# Substitutions in a nanobody modelled against a NIPSNAP domain protein

The target is a NIPSNAP domain-containing protein from Caldilineaceae, and the chain used here may be a single domain of it.

Target sequence: MYINRRTFSTRIGRGEDAVSILKTGAKRLGWKPIYRILTSHFGTFGEVQLELEFETLADYEQFWADFDAAPETAGIMAQWLETVQEGGTNELWEVA

The binder is a nanobody (VHH) of 112 residues.

Starting design: EVQLVESGGGLVQAGGSLRLSCVASGIIVSKRVLAWYRQPPGNERDWVATIYQEIIDYADSVKGRFTVSRDNAKNTLYLQMNSLEPEDTATYYCWDYIRGIWGQGTLVTVSS

The predicted pose of the binder on its target:
């Protein structure tokens, strides 16, 4: 099993908007993998994490290919880029 | 498979210009959030610019000197760098936001 963890720094005051965009986007796109949205309780302020679970690397690749191809993606990304700062990380972890 | 290949780096005197290229495969450049980053020697990677459709954003340190563009027929992203300064010395990377994939980098050295 793999966990894709994406970490984002939100613009000042936009943390709730970022969470809302992720939740709404996942619903609009009908995301099938188990996912979770995390906000920092202690630690770096203004960070949001998205974690998705995949059984295989092929499932991971297909999921993001489907995201790229979806007609809704352009609108979601336009809103997203208004709420987050540049940078962030994209990690893929294998559960031992 | 997504690949990004940078080229066009080299040695240039201060005040000079260079144009960097990032040739992409496995994605369509006009449909992706793409970025330029740079890593000065001994430092972390710094954001330079991001392009998504008609939206282009630049780091303050490069505004007015650097211009991002693309050639959709060649599936290529460009970074035109003008009025180069020694502090622009770095390895420059192309980055795909969705897949989190980096190119191999191209070295730019600006001498006084």
């Amino acid at each position: 099993m793999y966990i894709n963890r994406r970490t984002f720094s939100t613009r000042i005051g936009r943390g709730e908007d970022a969470v809302s965009i992720l939740k709404t986007g996942a619903k609009r796109l009908g995301w099938k993998p188990i996912y979770r949205i995390l906000t920092s309780h202690f630690g770096t302020f203004g960070e949001v994490q998205l974690e998705l679970e995949f059984e295989t690397l092929a499932d991971y690749e297909q999921f993001w290919a489907d995201f790229d191809a979806a007609p809704e993606t352009a609108g979601i990304m336009a809103q997203w880029l208004e709420t987050v700062q540049e940078g962030g990380t994209n990690e893929l972890w294998e559960v031992a | 498979e997504v690949q990004l290949v940078e080229s066009g780096g080299g040695l240039v005197q201060a005040g000079g210009s260079l144009r960097l290229s990032c040739v992409a495969s496995g994605i369509i450049v006009s449909k992706r959030v793409l970025a330029w980053y740079r890593q000065p020697p001994g430092n972390e990677r710094d954001w330079v610019a991001t392009i998504y459709q008609e939206i282009i954003d630049y780091a303050d340190s490069v505004k007015g000197r650097f211009t991002v563009s693309r050639d959709n027929a060649k599936n290529t992203l460009y970074l035109q760098m003008n009025s180069l300064e020694p502090e622009d010395t770095a390895t420059y990377y192309c980055w795909d936001y969705i897949r989190g994939i980096w190119g191999q980098g191209t070295l730019v050295t600006v001498s006084s």

The target site spans a helical stretch from Glu61 to Glu82, the strand residues Arg6, Phe8 and Asn90, and loop residues including Arg11, Glu86 and Gly87. Numbering runs sequentially along each chain and follows no antibody scheme.

Structures and outcomes alike are computed rather than measured, with each effect on binding judged from the interface of a predicted complex. Each variant is built on, and compared with, the best design so far, called the working design.

## D57K

This substitution replaces Asp57 in CDR2 with lysine. The starting design has no reliably predicted position on the target, so the aspartate has no assignable contacts.

The D57K form is predicted to grip the target far more tightly and becomes the working design. Lys57 hydrogen bonds to the backbone of target Leu81, although it also lies near the like-charged Arg11. Removing a negative charge beside the target's Glu82 and Glu86 plausibly helps, as does the long reach of lysine.

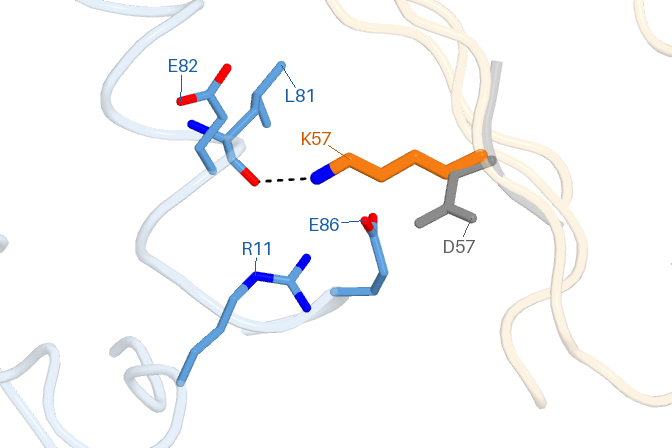
D57K beside target Arg11, Leu81, Glu82 and Glu86, with the old side chain in gray, the new one in orange and target residues in blue. These views use one predicted model apiece and draw its polar contacts as dashes; some don't hold up in repeat predictions, and the text doesn't count them.

## Y97F and G100Q

Both substitutions fall in CDR3. Tyr97 rests against target Phe8, Met77 and Trp80 and hydrogen bonds to Trp80, while Gly100 only grazes target Asn90.

With this pair, the binder likely ranks far below the working design, and the model can no longer place it with confidence. Phenylalanine lacks the tyrosine's hydrogen-bonding hydroxyl, and glutamine adds bulk where there was no side chain. Either could be responsible, and neither is kept.

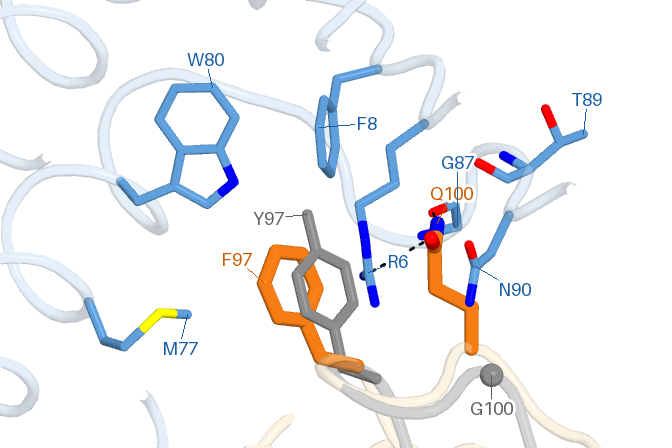
Y97F and G100Q with target Phe8, Met77, Trp80 and Asn90.

## V33Y and K57G

Val33 in CDR1 touches target Leu81, whose backbone also accepts the hydrogen bond from the binder's Lys57.

After V33Y and K57G, the binder is expected to lose affinity relative to the working design. Tyr33 still meets Leu81, but Gly57 makes no stable contact. The framework residues Tyr37 and Trp47 gain contacts around target Gly87, while the binder loses packing against Asp68 and Ala74 and a hydrogen bond to Glu86. This suggests a shifted binder, though the two substitutions cannot be separated.

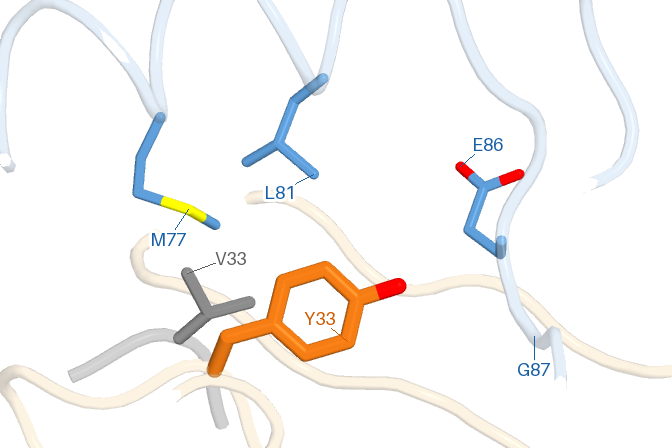
V33Y with target Met77, Leu81, Glu86 and Gly87.

## G100R

Here Gly100, with its marginal contact to target Asn90, alone becomes arginine.

The G100R form is predicted to hold the target far less tightly, and no dependable binding arrangement emerges. A long, positively charged side chain may be poorly accommodated beside this strand of the target.

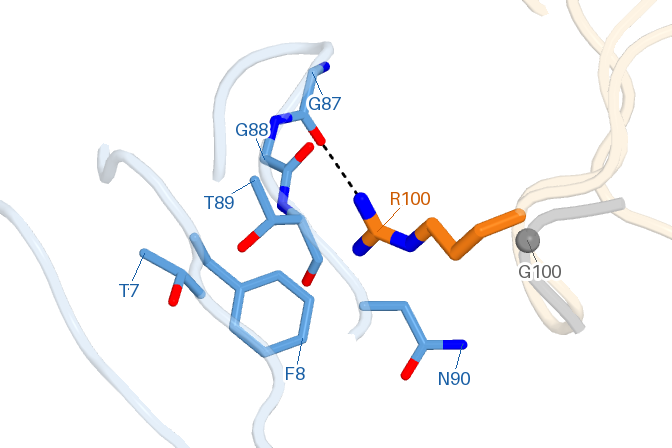
G100R with target Thr7, Phe8, Thr89 and Asn90.

## V33F

Phenylalanine replaces Val33, the CDR1 residue lying against target Leu81.

With V33F, the binder likely ranks below the working design. Phe33 reaches both Met77 and Leu81 of the target, and new contacts appear elsewhere, but the binder's Tyr37 loses its hydrogen bond to Gly87, Tyr52 its packing against Ala74, and Ile55 its contact with Ala78. As with tyrosine here, the ring seems to disturb neighbouring contacts by taking more room than valine.

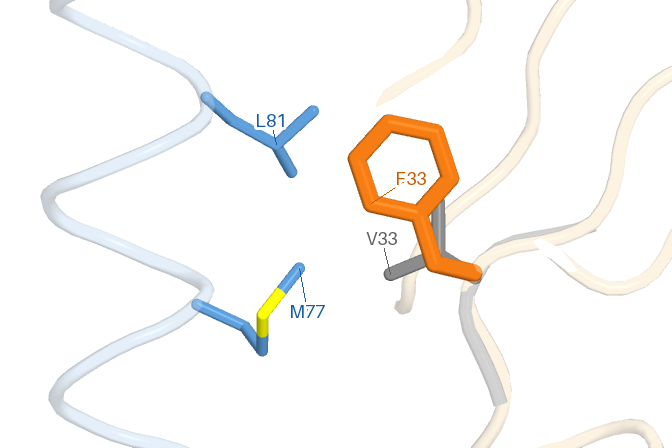
V33F with target Met77 and Leu81.

## I55L

Ile55 in CDR2 sits against target Ala78, and this variant exchanges it for its isomer, leucine.

After I55L, the computed affinity falls below that of the working design. Leu55 contacts target Leu81 instead of Ala78. Since size and hydrophobicity are essentially unchanged, shape is the likely cause: branching close to the backbone may suit the shallow surface at the alanine.

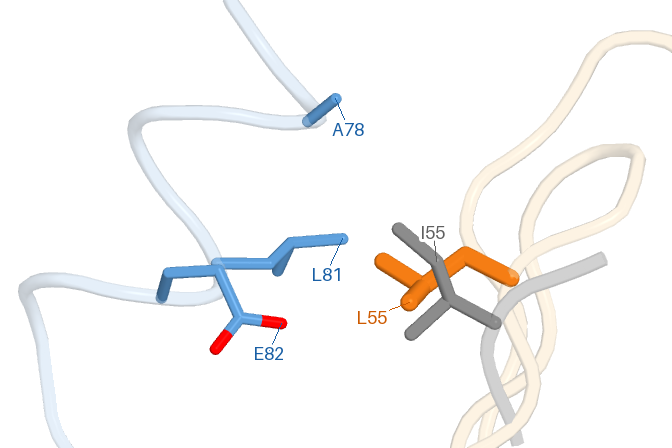
I55L with target Ala78, Leu81 and Glu82.

## I98V

Ile98 in CDR3 lies against target Trp64 and Phe67, and its backbone hydrogen bonds to target Arg6. Valine shortens the side chain by one carbon.

The I98V form is modelled to grip the target less tightly. Val98 keeps the same partners, so the contacts alone do not explain the loss. It may simply fill the space beside the aromatic rings less completely.

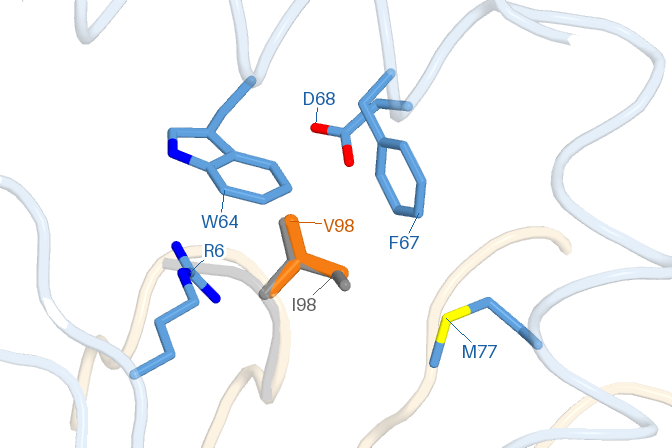
I98V with target Arg6, Trp64 and Phe67.

## I98A

Alanine cuts the same isoleucine, which contacts target Trp64, Phe67 and Arg6, back to a methyl group.

With I98A, the binder likely ranks below the working design. The backbone hydrogen bond to Arg6 survives, but both aromatic contacts disappear. Together with the valine result, this suggests that hydrophobic volume matters here.

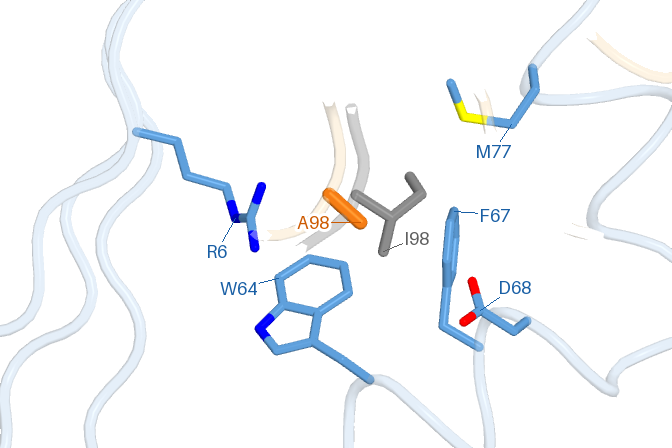
I98A with target Arg6, Trp64 and Phe67.

## R32F and V33T

In CDR1, Arg32 lies along target Asp68 and forms a salt bridge with it, while Val33 touches target Leu81.

After R32F and V33T, the binder is expected to show a loss in affinity. Phe32 still meets Asp68 but cannot pair with its charge, and the more polar Thr33 merely brushes Met77. The binder's Tyr97 also leaves target Phe8, and Arg99 loses a salt bridge to target Glu61. Weaker charge pairing and weaker hydrophobic contact may both contribute.

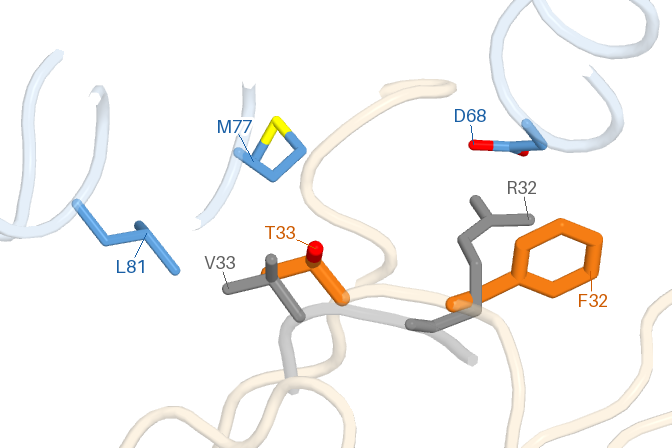
R32F and V33T with target Asp68, Met77 and Leu81.

## T50R and Y97Q

Thr50 in CDR2 hydrogen bonds to target Glu86. Tyr97 contacts target Phe8, Met77 and Trp80, with a hydrogen bond to the tryptophan.

This form is predicted to grip the target far less tightly, and its placement becomes uncertain. Arginine could in principle pair with Glu86 but is much longer than threonine, and glutamine gives up an aromatic ring in hydrophobic surroundings. Their separate effects are unknown.

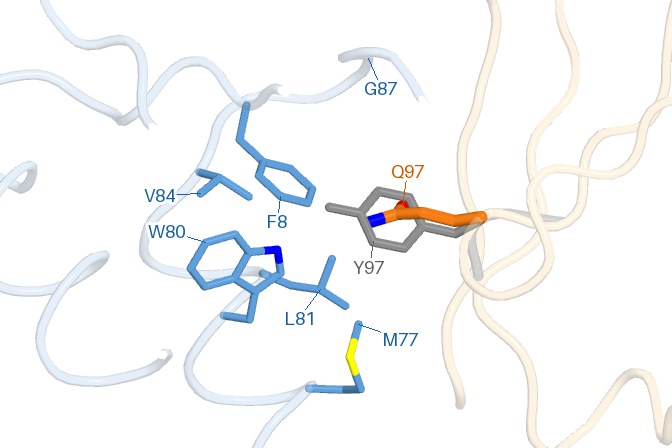
Y97Q with target Phe8, Met77, Trp80 and Leu81.

## I55K and Y97M

This variant replaces Ile55, which touches target Ala78, together with Tyr97, the partner of target Phe8, Met77 and Trp80.

With I55K and Y97M, the binder likely ranks far below the working design. Lys55 forms a salt bridge with target Glu82, and Met97 contacts Met77 and Leu81 while hydrogen bonding through its backbone to Arg6. However, these positions no longer engage Ala78, Phe8 or Trp80, and packing against Asp68 and Ala74 is lost elsewhere. The new interactions apparently do not compensate.

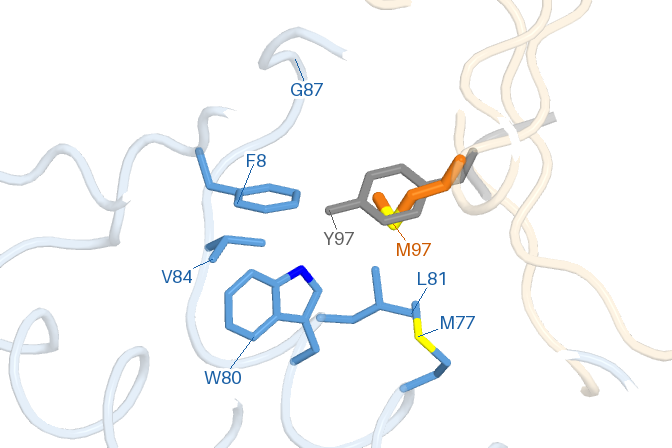
Y97M with target Phe8, Met77, Trp80 and Leu81.

## I98K

Lysine replaces Ile98, whose side chain meets target Trp64 and Phe67 and whose backbone bonds to Arg6.

After I98K, the predicted affinity drops sharply, and the model finds no convincing placement. Burying a charge against aromatic residues, close to the target's positive Arg6, is probably costly even with Asp68 nearby.

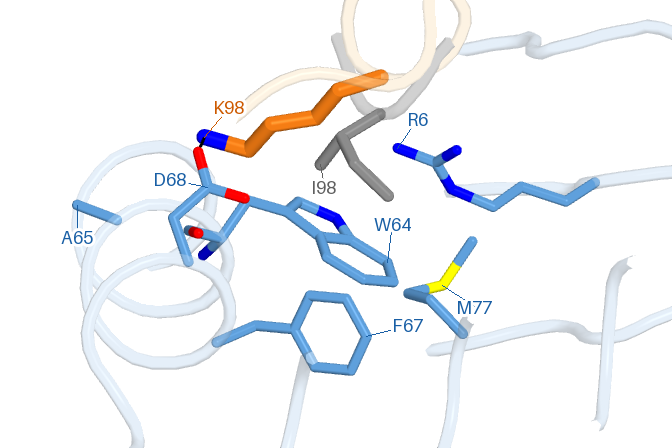
I98K with target Arg6, Trp64, Phe67 and Asp68.

## Y52Q

Tyr52 in CDR2 covers target Ala74, Met77 and Leu81, and here it becomes glutamine.

The Y52Q form is predicted to hold the target far less tightly, with no reliable position on it. These three target side chains form a nonpolar helical face, for which a polar amide is probably a poor partner.

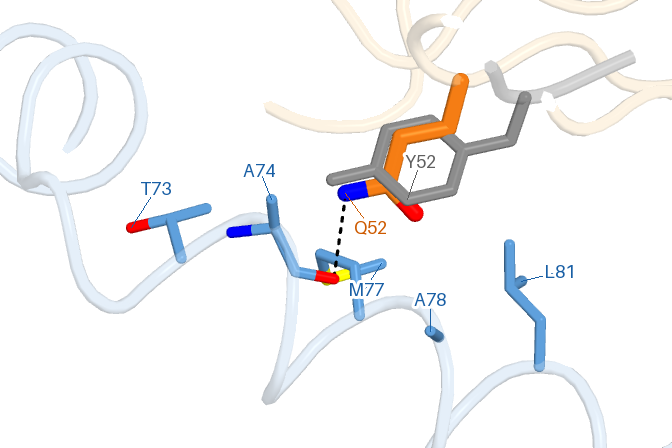
Y52Q with target Ala74, Met77 and Leu81.

## R32K and G100D

Arg32 contacts target Asp68 and pairs with its charge, while Gly100 is only just within reach of target Asn90.

With R32K and G100D, the binder likely ranks above the working design and replaces it. Lys32 preserves the packing and salt bridge and adds a hydrogen bond to the Asp68 backbone. Asp100 lies against Asn90 and hydrogen bonds to it, suggesting that a short, acidic side chain fits where arginine does not.

Elsewhere, the binder's Val33 gains target Met77, Ile98 trades Trp64 for Asp68, Tyr97 loses Phe8, and Asp96 approaches the like-charged Asp68. Neither substitution can be credited alone, and both are carried forward.

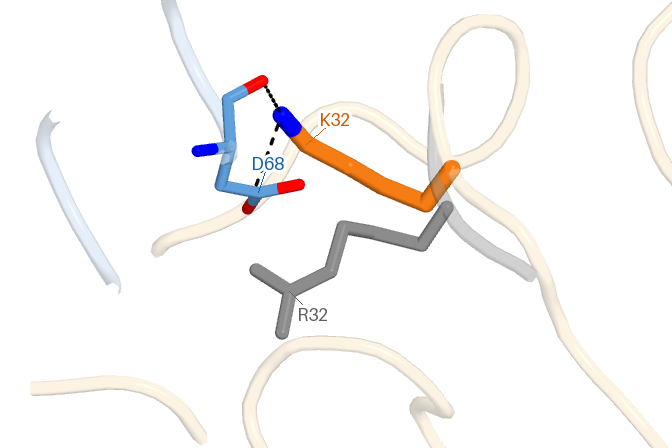
R32K with target Asp68.

## I98F

In the new working design, Ile98 touches target Phe67, Asp68 and Met77 and retains its backbone bond to Arg6. This variant enlarges it to phenylalanine.

After I98F, the binder is expected to show a large loss in affinity. Phe98 keeps those contacts and adds target Trp64 and Thr73, but the binder's Val33 loses Leu81, Tyr97 its packing against Trp80, and Arg99 its contact with Asp68. The ring probably overfills the site and displaces its neighbours.

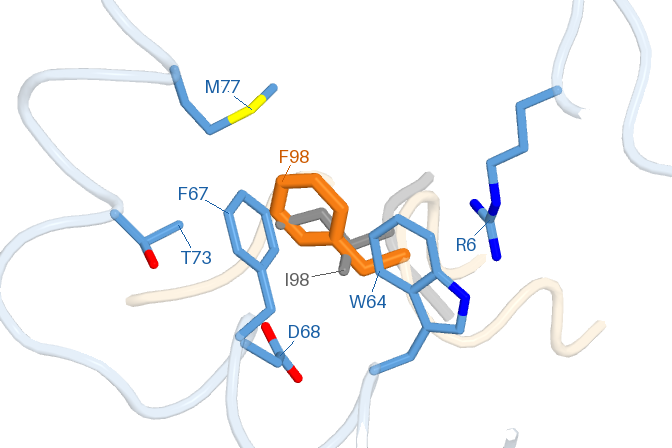
I98F with target Trp64, Phe67, Asp68, Thr73 and Met77.

## Y52L

Leucine replaces Tyr52, which now hydrogen bonds to the backbone of target Ala74 besides resting against Ala74, Met77 and Leu81.

The Y52L form is predicted to grip the target more tightly and becomes the working design. Leu52 gives up Ala74, keeps Met77 and Leu81, and gains Ala78. Set beside the glutamine result, this suggests that the helix rewards a well-fitted nonpolar side chain and needs neither the ring nor its hydroxyl.

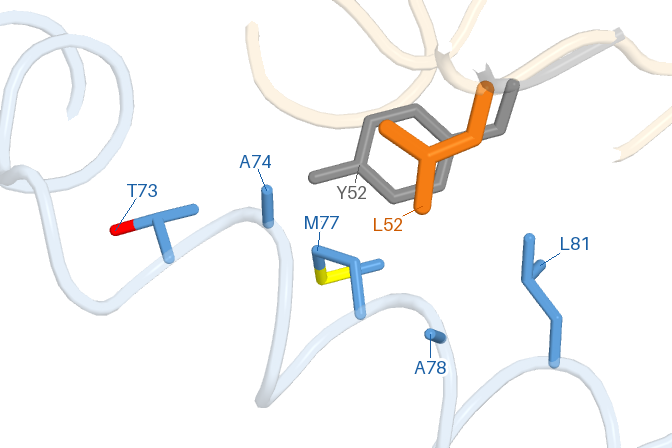
Y52L with target Ala74, Met77, Ala78 and Leu81.

## The resulting design

The best design overall carries R32K, Y52L, D57K and G100D. It is predicted to bind far better than the starting design, with a confidently modelled interface.

Final design: EVQLVESGGGLVQAGGSLRLSCVASGIIVSKKVLAWYRQPPGNERDWVATILQEIIKYADSVKGRFTVSRDNAKNTLYLQMNSLEPEDTATYYCWDYIRDIWGQGTLVTVSS

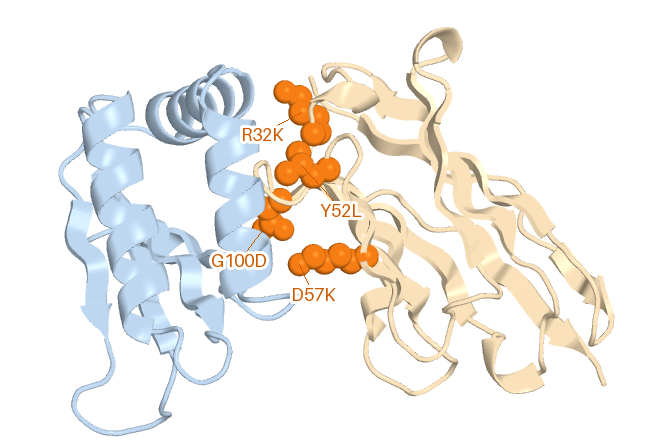
The whole final complex, with the target in pale blue, the binder in pale orange and side chains that differ from the start as orange spheres.

## What the target wants from a binder

The predictions favor closely fitted hydrophobic side chains on the target's helices. The binder's Val33 meets Met77, Leu52 covers Met77, Ala78 and Leu81, and Ile55 sits against Ala78. Ile98 lies against Phe67, Asp68 and Met77, and smaller, larger and charged replacements all fare worse. Tyr97 supplies a ring and a hydrogen bond at Trp80 and appears worth keeping, although it is only ever replaced alongside another residue.

Around this core, the predictions favor lysine at binder position 57, which bonds to the Leu81 backbone and, in the final design, pairs with Glu82. A positive residue at 32 for target Asp68 and aspartate at 100 for Asn90 are supported only by paired substitutions. Binder Thr50 and Trp47 engage Glu86, Tyr37 bonds to the Gly87 backbone, and Arg99 lies along Trp64, Ala65 and Asp68.

The models argue against aromatic rings at 33, glutamine at 52, leucine at 55, aspartate at 57 and arginine at 100. They also disfavor added bulk that wins local contacts at the expense of neighbouring ones.